# Nanobody variants against Streptomyces chorismate mutase

Target, chorismate mutase from Streptomyces: MSPAPGPAAVRAVRGGITVAEDSPRQIADATRTLVGELLVRNGLERDAVISLIFTCSPDLTSDTPALALREDGWEVPALCAADTAWSGAPARTVRVLAHVTSCGPLAPVYLGDCAPTRPVQSPA

Starting nanobody, numbered sequentially along the chain: EVQLVESGGGLVQPGRSLTLSCAASGFLSDGYIVGWYRQAPGKQRELVAAIGPLEIYYADSVKGRFTISRDNAKNSIYLQMNSLRPEDTALYYCAANRGYSLERYWGQGTQVTVSS

A model of the two together, with the target as the first chain:
């Protein structure tokens, strides 16, 4: 049972994925998987995506997530930043914040043991 | 090119079970996210369950009651629906999506009606 959609608006949705190892191929494959699942689970098309902001945990240094998207021919505005290095942060994690046009609602997508250490508010 | 054909829908009483099947007529690699969507009258289509590259997803409304599975040898996707409720009434679609690419395939749907 789905809630009624709201008006189309700029909305944000988060996600993350655990990467098997620090290699360019594994970072690219994890990024493709994360973005694909984020779009499919939220019913979003590529054309709905305004921008993607990625972060990488400090132990991922061999490549940047945004390159996978360009290699696939998707020229979405994207930025990659370093995640904060703190004692509770999950290892080998790529995170994303996507700004999209959507009628909502949107749900976060976490693949592997990378969900935030404090609970995000559960979707209704 | 992939074609998807659903079957197994019907009219059932609340509390009963149904199994939906989706036969694919082309190659579906492990890179596809395969799943079931549903659309009730006057509502938007929603994802019910999906098998992605890494894990299985269920919508909260069906978690614990529905099970999705895939048989690669038969090139088929199944949705076992237990403890059916009137609010599960909808047209159910099988779909295959290649992540964020434009390559996607839909079936024509199979109706499930849960009514006393």
């Amino acid at each position: 049972m789905s809630p009624a959609p709201g008006p189309a608006a700029v909305r944000a949705v988060r996600g993350g994925i655990t990467v098997a190892e620090d290699s360019p191929r594994q970072i690219a494959d994890a990024t493709r998987t994360l973005v694909g699942e984020l779009l499919v689970r939220n019913g979003l098309e590529r054309d709905a995506v305004i921008s993607l902001i990625f972060t990488c945990s400090p132990d991922l240094t061999s490549d940047t997530p945004a390159l996978a998207l360009r290699e696939d021919g998707w020229e979405v505005p994207a930025l990659c930043a370093a995640d904060t290095a703190w004692s509770g942060a999950p290892a080998r994690t790529v995170r994303v914040l996507a700004h999209v046009t959507s009628c909502g609602p949107l749900a976060p997508v976490y693949l592997g043991d990378c969900a935030p250490t404090r609970p995000v508010q559960s979707p209704a | 090119e992939v074609q998807l054909v659903e079957s197994g829908g019907g009219l059932v009483q609340p509390g009963r079970s149904l199994t939906l099947s989706c036969a694919a007529s082309g190659f579906l690699s492990d890179g596809y996210i395969v799943g079931w969507y549903r659309q009730a009258p006057g509502k938007q289509r929603e994802l019910v369950a999906a098998i992605g590259p890494l894990e299985i997803y269920y919508a909260d409304s069906v978690k614990g009651r529905f099970t999705i599975s895939r048989d690669n040898a038969k090139n088929s996707i199944y949705l076992q629906m237990n403890s059916l409720r009137p609010e599960d009434t909808a047209l159910y679609y099988c779909a295959a999506n290649r992540g964020y690419s434009l390559e996607r395939y839909w079936g024509q749907g199979t109706q499930v009606t849960v009514s006393s």

Nothing was measured in the laboratory; all structures and effects on binding were predicted by a model.

Trial 1. Predicted binding was impaired by E103→R in the binder's CDR3. The glutamate had made no steady contact with the target, and with arginine the model could not place the nanobody reliably. The contacts did not explain the loss, and the starting design was kept.

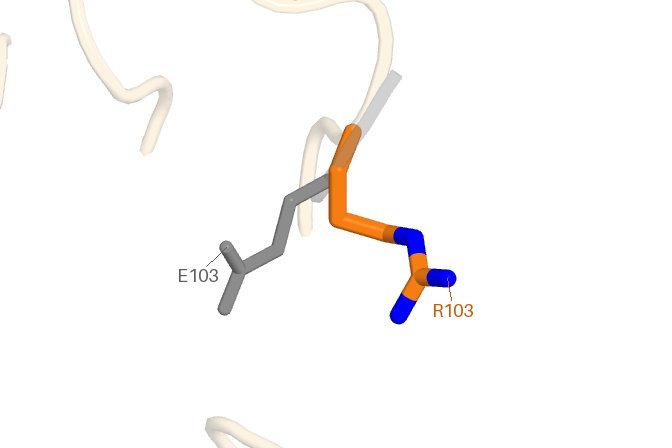
E103→R, with the old side chain in gray and the new in orange; target residues, blue in other close-ups, are too distant to be drawn. Only one of the repeated predictions is pictured each time, with dashes for its possible hydrogen bonds; the description keeps to bonds found in a majority of the models.

Trial 2. According to the model, G99→L in CDR3 likely enhanced binding. Glycine had only grazed target G36 and V40, whereas leucine rested against target R32, and the pose shifted. Binder I33 gained contact with target G36, while binder L102 and the S101 backbone reached target R46, the latter through a hydrogen bond. Binder Y100 lost target V35, R46 and L69. The benefit may have come from the added side chain, the shift or both. L99 was carried forward.

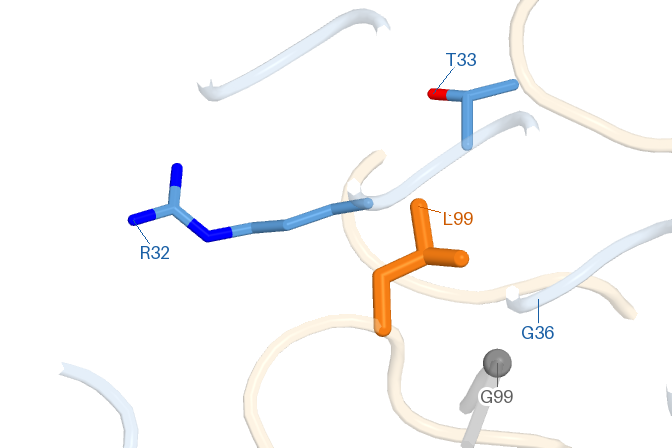
G99→L with target R32, T33 and G36.

Trial 3. Compared with the best design so far, the CDR1 variant I33→N ranked far lower for predicted binding. Isoleucine had lain against G36, E37 and V40 on a target helix; with asparagine, no dependable pose emerged. A polar amide was probably a poor cover for this partly nonpolar surface. I33 stayed.

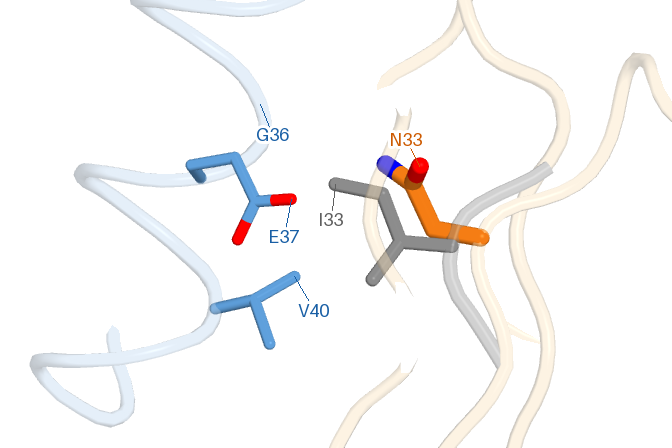
I33→N, laid onto the earlier design's pose, with target G36, E37 and V40.

Trial 4. Modelled binding was severely impaired by E55→F in CDR2. Glutamate had formed a salt bridge with target R41 and touched target L111, but the variant could not be positioned with confidence. The likely cost was the lost charge pairing, which a neutral ring cannot supply. E55 was retained.

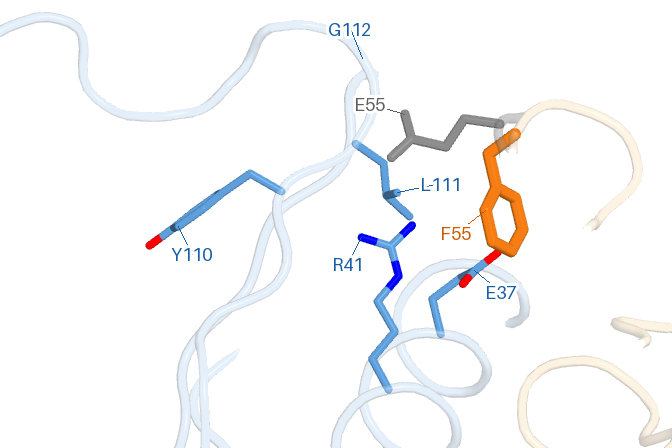
E55→F, laid onto the earlier design's pose, with target E37, R41, Y110, L111 and G112.

Trial 5. The model indicated that G52→L in CDR2 likely diminished binding greatly. Glycine had just brushed target E37, and leucine left the binding arrangement uncertain. Because glycine has no side chain, it may have allowed a close approach or a loop shape that leucine could not. G52 stayed.

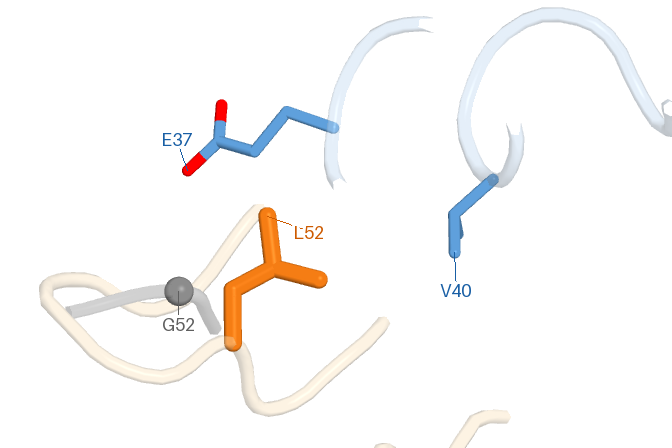
G52→L with target E37 and V40.

Trial 6. Against the best design so far, the CDR2 variant L54→F ranked far lower for computed binding. Leucine had nestled against target I17 and T33. Phenylalanine kept these and added target L111 and G112, while binder Q44 lost target P5. The larger ring may have nudged the nanobody out of its preferred fit despite touching more residues. L54 was kept.

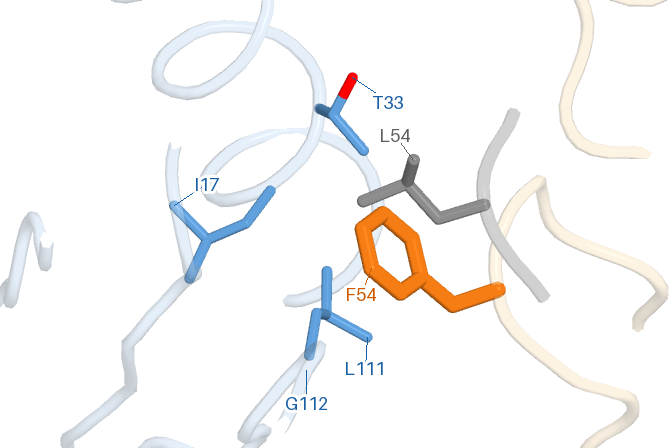
L54→F with target I17, T33, L111 and G112.

Trial 7. Predicted binding was improved by Y100→R in CDR3. Tyrosine had leaned on target R32 and D72; arginine maintained those contacts and formed a salt bridge with D72. That attraction apparently outweighed the cost of placing a positive charge near target R32. R100 joined L99 in the best design so far.

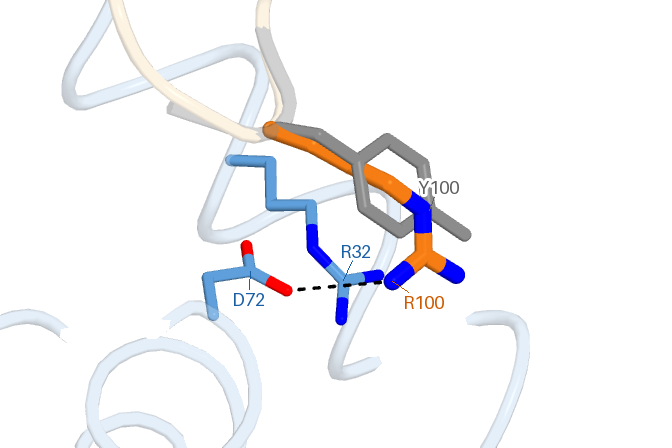
Y100→R with target R32 and D72.

Trial 8. By the model's estimate, E103→R, now tried alongside L99 and R100, likely had little effect on binding. Neither side chain held a steady contact with the target. The contrast with trial 1 suggested that the mutation's effect depended on the rest of the loop, though the contacts did not show how. E103 remained.

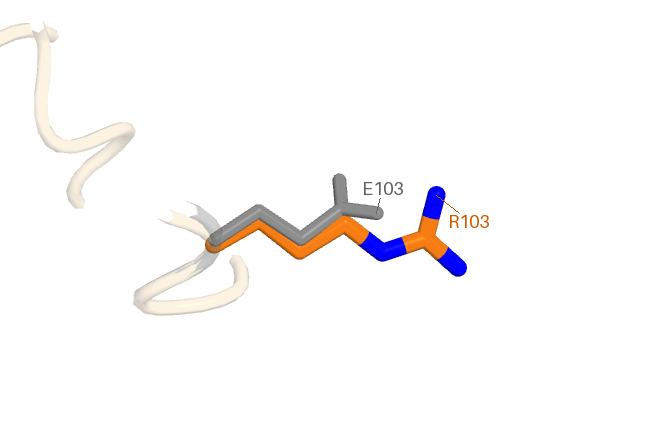
E103→R, with no target residue near enough to be drawn.

Trial 9. Set beside the best design so far, the CDR3 variant L102→F ranked about equally for predicted binding. Leucine had touched target R46 and W74. Phenylalanine also reached target R32, V35, G36, L39 and L69, but binder R100 lost its packing against target D72. The gains and the loss may have cancelled out. L102 was kept.

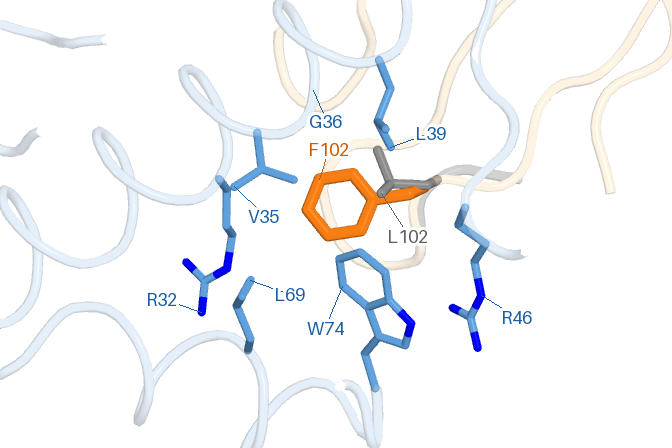
L102→F with target R32, V35, G36, L39, R46, L69 and W74.

Trial 10. Computed binding was essentially preserved under L102→V. The smaller valine met target R46 and W74 just as leucine had. Together with trial 9, this suggested a position that accepted hydrophobic side chains of quite different sizes. Leucine again stayed.

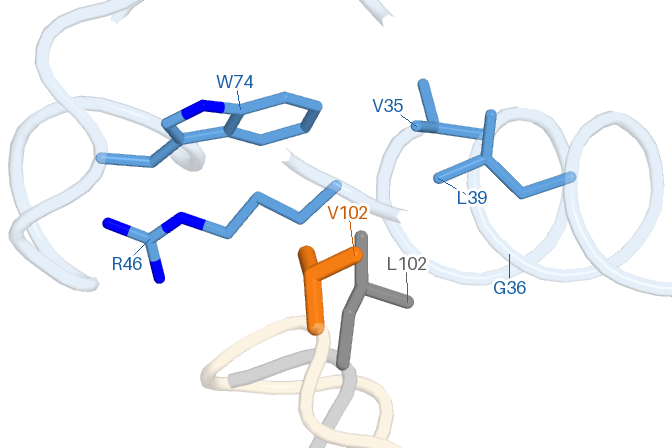
L102→V with target V35, G36, L39, R46 and W74.

Trial 11. According to the model, R100→W likely diminished binding sharply. Tryptophan kept contact with target R32 and D72 and added V35, L69 and W74, but a hydrogen bond replaced the salt bridge to D72. Elsewhere, binder L47 lost target V40, binder L102 lost target W74, and the binder's S101 backbone lost its hydrogen bond to target R46. The missing charge and disturbed contacts probably outweighed the extra packing. R100 was retained.

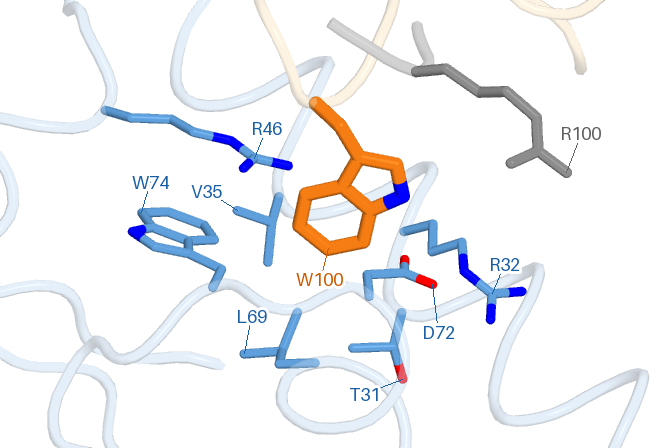
R100→W, with the old binder laid onto the new pose, among target residues including R32, V35, L69, D72 and W74.

Trial 12. Relative to the best design so far, the I33→R variant ranked far lower for modelled binding. Isoleucine's fit against target G36, E37 and V40 gave way to a complex the model could not settle on. Although arginine might in principle pair with target E37, this result and trial 3 both pointed to a preference for a compact hydrophobic residue. I33 stayed.

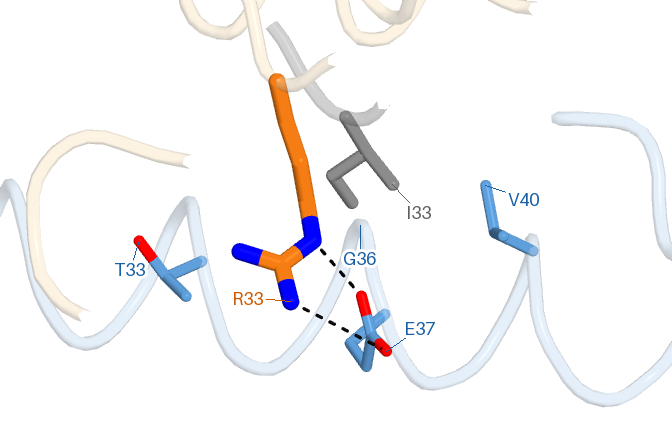
I33→R with target T33, G36, E37 and V40.

Trial 13. Predicted binding was impaired by R100→N. The short, neutral asparagine scarcely reached target R32 and D72, and the salt bridge disappeared. Since tyrosine and tryptophan had also ranked below arginine, a positive charge able to reach target D72 seemed to be what mattered. R100 was kept.

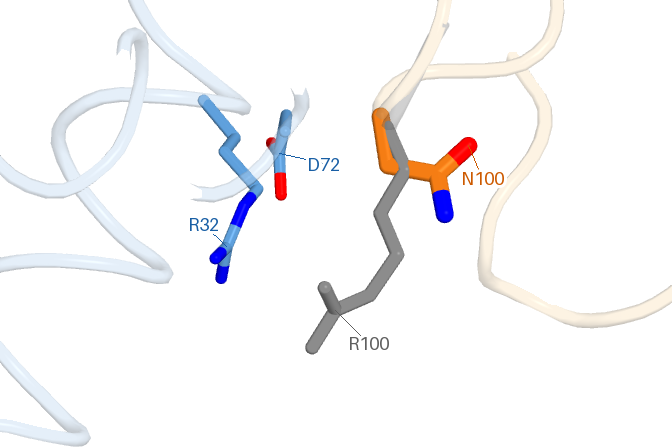
R100→N with target R32 and D72.

Trial 14. The model suggested that Y57→G in CDR2 likely weakened binding by a wide margin. Tyrosine had lain against target R41, with which glycine made only glancing contact. Binder L47 also lost target V40, and binder L54 lost target T33. Aromatic rings pack well against arginine, and this one may have steadied the surrounding interface too. Y57 remained.

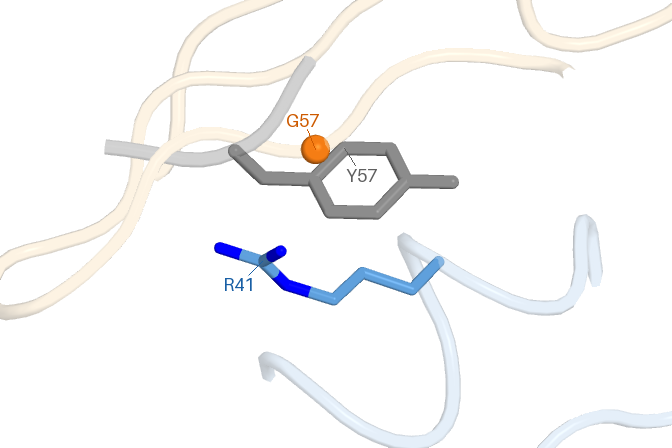
Y57→G with target R41.

Trial 15. Compared with the best design so far, the CDR3 variant R104→F ranked higher for predicted binding. Arginine had made a salt bridge with target E45 and a hydrogen bond to the backbone of target L44. Phenylalanine instead rested on target V40 and E45. Binder Y37 gained a hydrogen bond to the target's V40 backbone, binder E103 met target R46, and binder L102 traded target R46 for V35. Covering nonpolar surface, together with these adjustments, apparently more than repaid the lost polar bonds. F104 was carried forward.

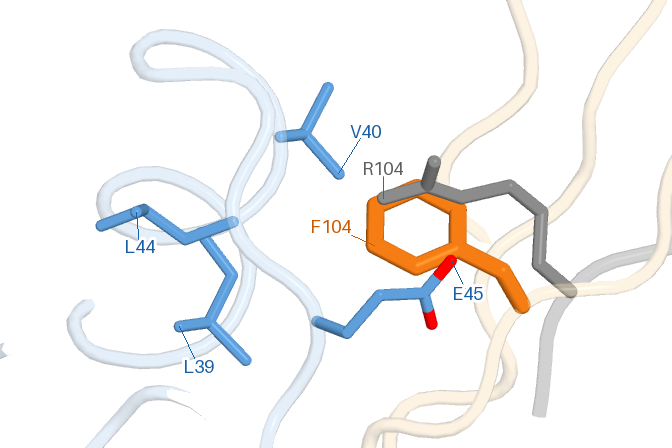
R104→F with target L39, V40, L44 and E45.

Trial 16. Computed binding was greatly impaired by L99→Y. Like leucine, tyrosine touched target R32 and T33; it also lay against target D29 and formed hydrogen bonds to the D29 backbone and to T33. Binder L102 gained target L39, but binder L47 lost target V40 and binder E103 lost its packing on target R46. Accommodating the longer ring may have compromised the fit elsewhere. L99 stayed.

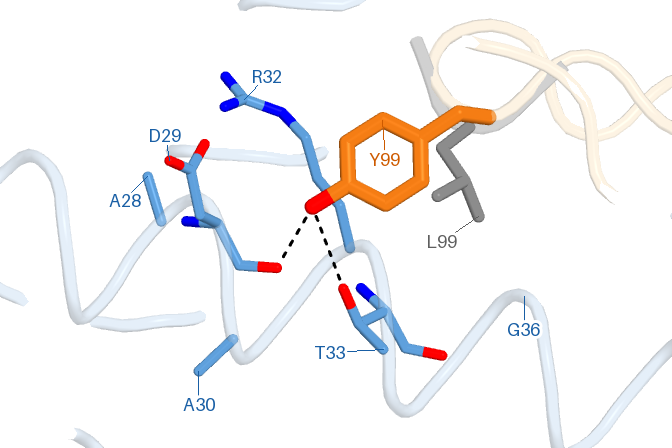
L99→Y with target A28, D29, A30, R32, T33 and G36.

The best design overall combined G99→L, Y100→R and R104→F. It ranked far above the start for predicted binding, and its interface was modelled with confidence.

Final nanobody: EVQLVESGGGLVQPGRSLTLSCAASGFLSDGYIVGWYRQAPGKQRELVAAIGPLEIYYADSVKGRFTISRDNAKNSIYLQMNSLRPEDTALYYCAANRLRSLEFYWGQGTQVTVSS

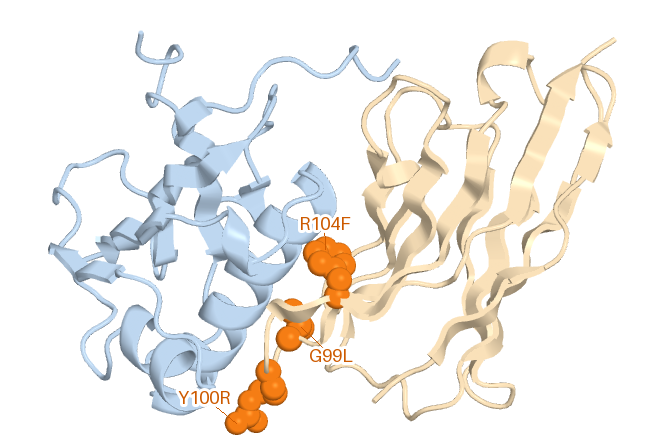
The whole final complex, with the target in pale blue, the binder in pale orange and the side chains that differ from the start as orange spheres.

Against this target, the predictions favored a binder fitted closely to the helical stretch from target R32 to R41. In CDR1 and CDR2, that meant a compact hydrophobic residue at binder position 33, glycine at 52 and leucine rather than phenylalanine at 54, with an acidic residue at 55 and an aromatic one at 57 engaging target R41. In CDR3, they favored a medium aliphatic side chain at 99, a long positive one at 100 to pair with target D72, and an aromatic ring at 104 over target V40. Binder position 102 tolerated valine, leucine or phenylalanine.

The predictions argued against polar residues at binder position 33, added bulk at 52 or 54, large rings at 99 or 100, and removing the charge at 55 or 100 or the ring at 57. Extra local contacts were no guarantee of better predicted binding, so each mutation was best judged by its effect across the whole interface.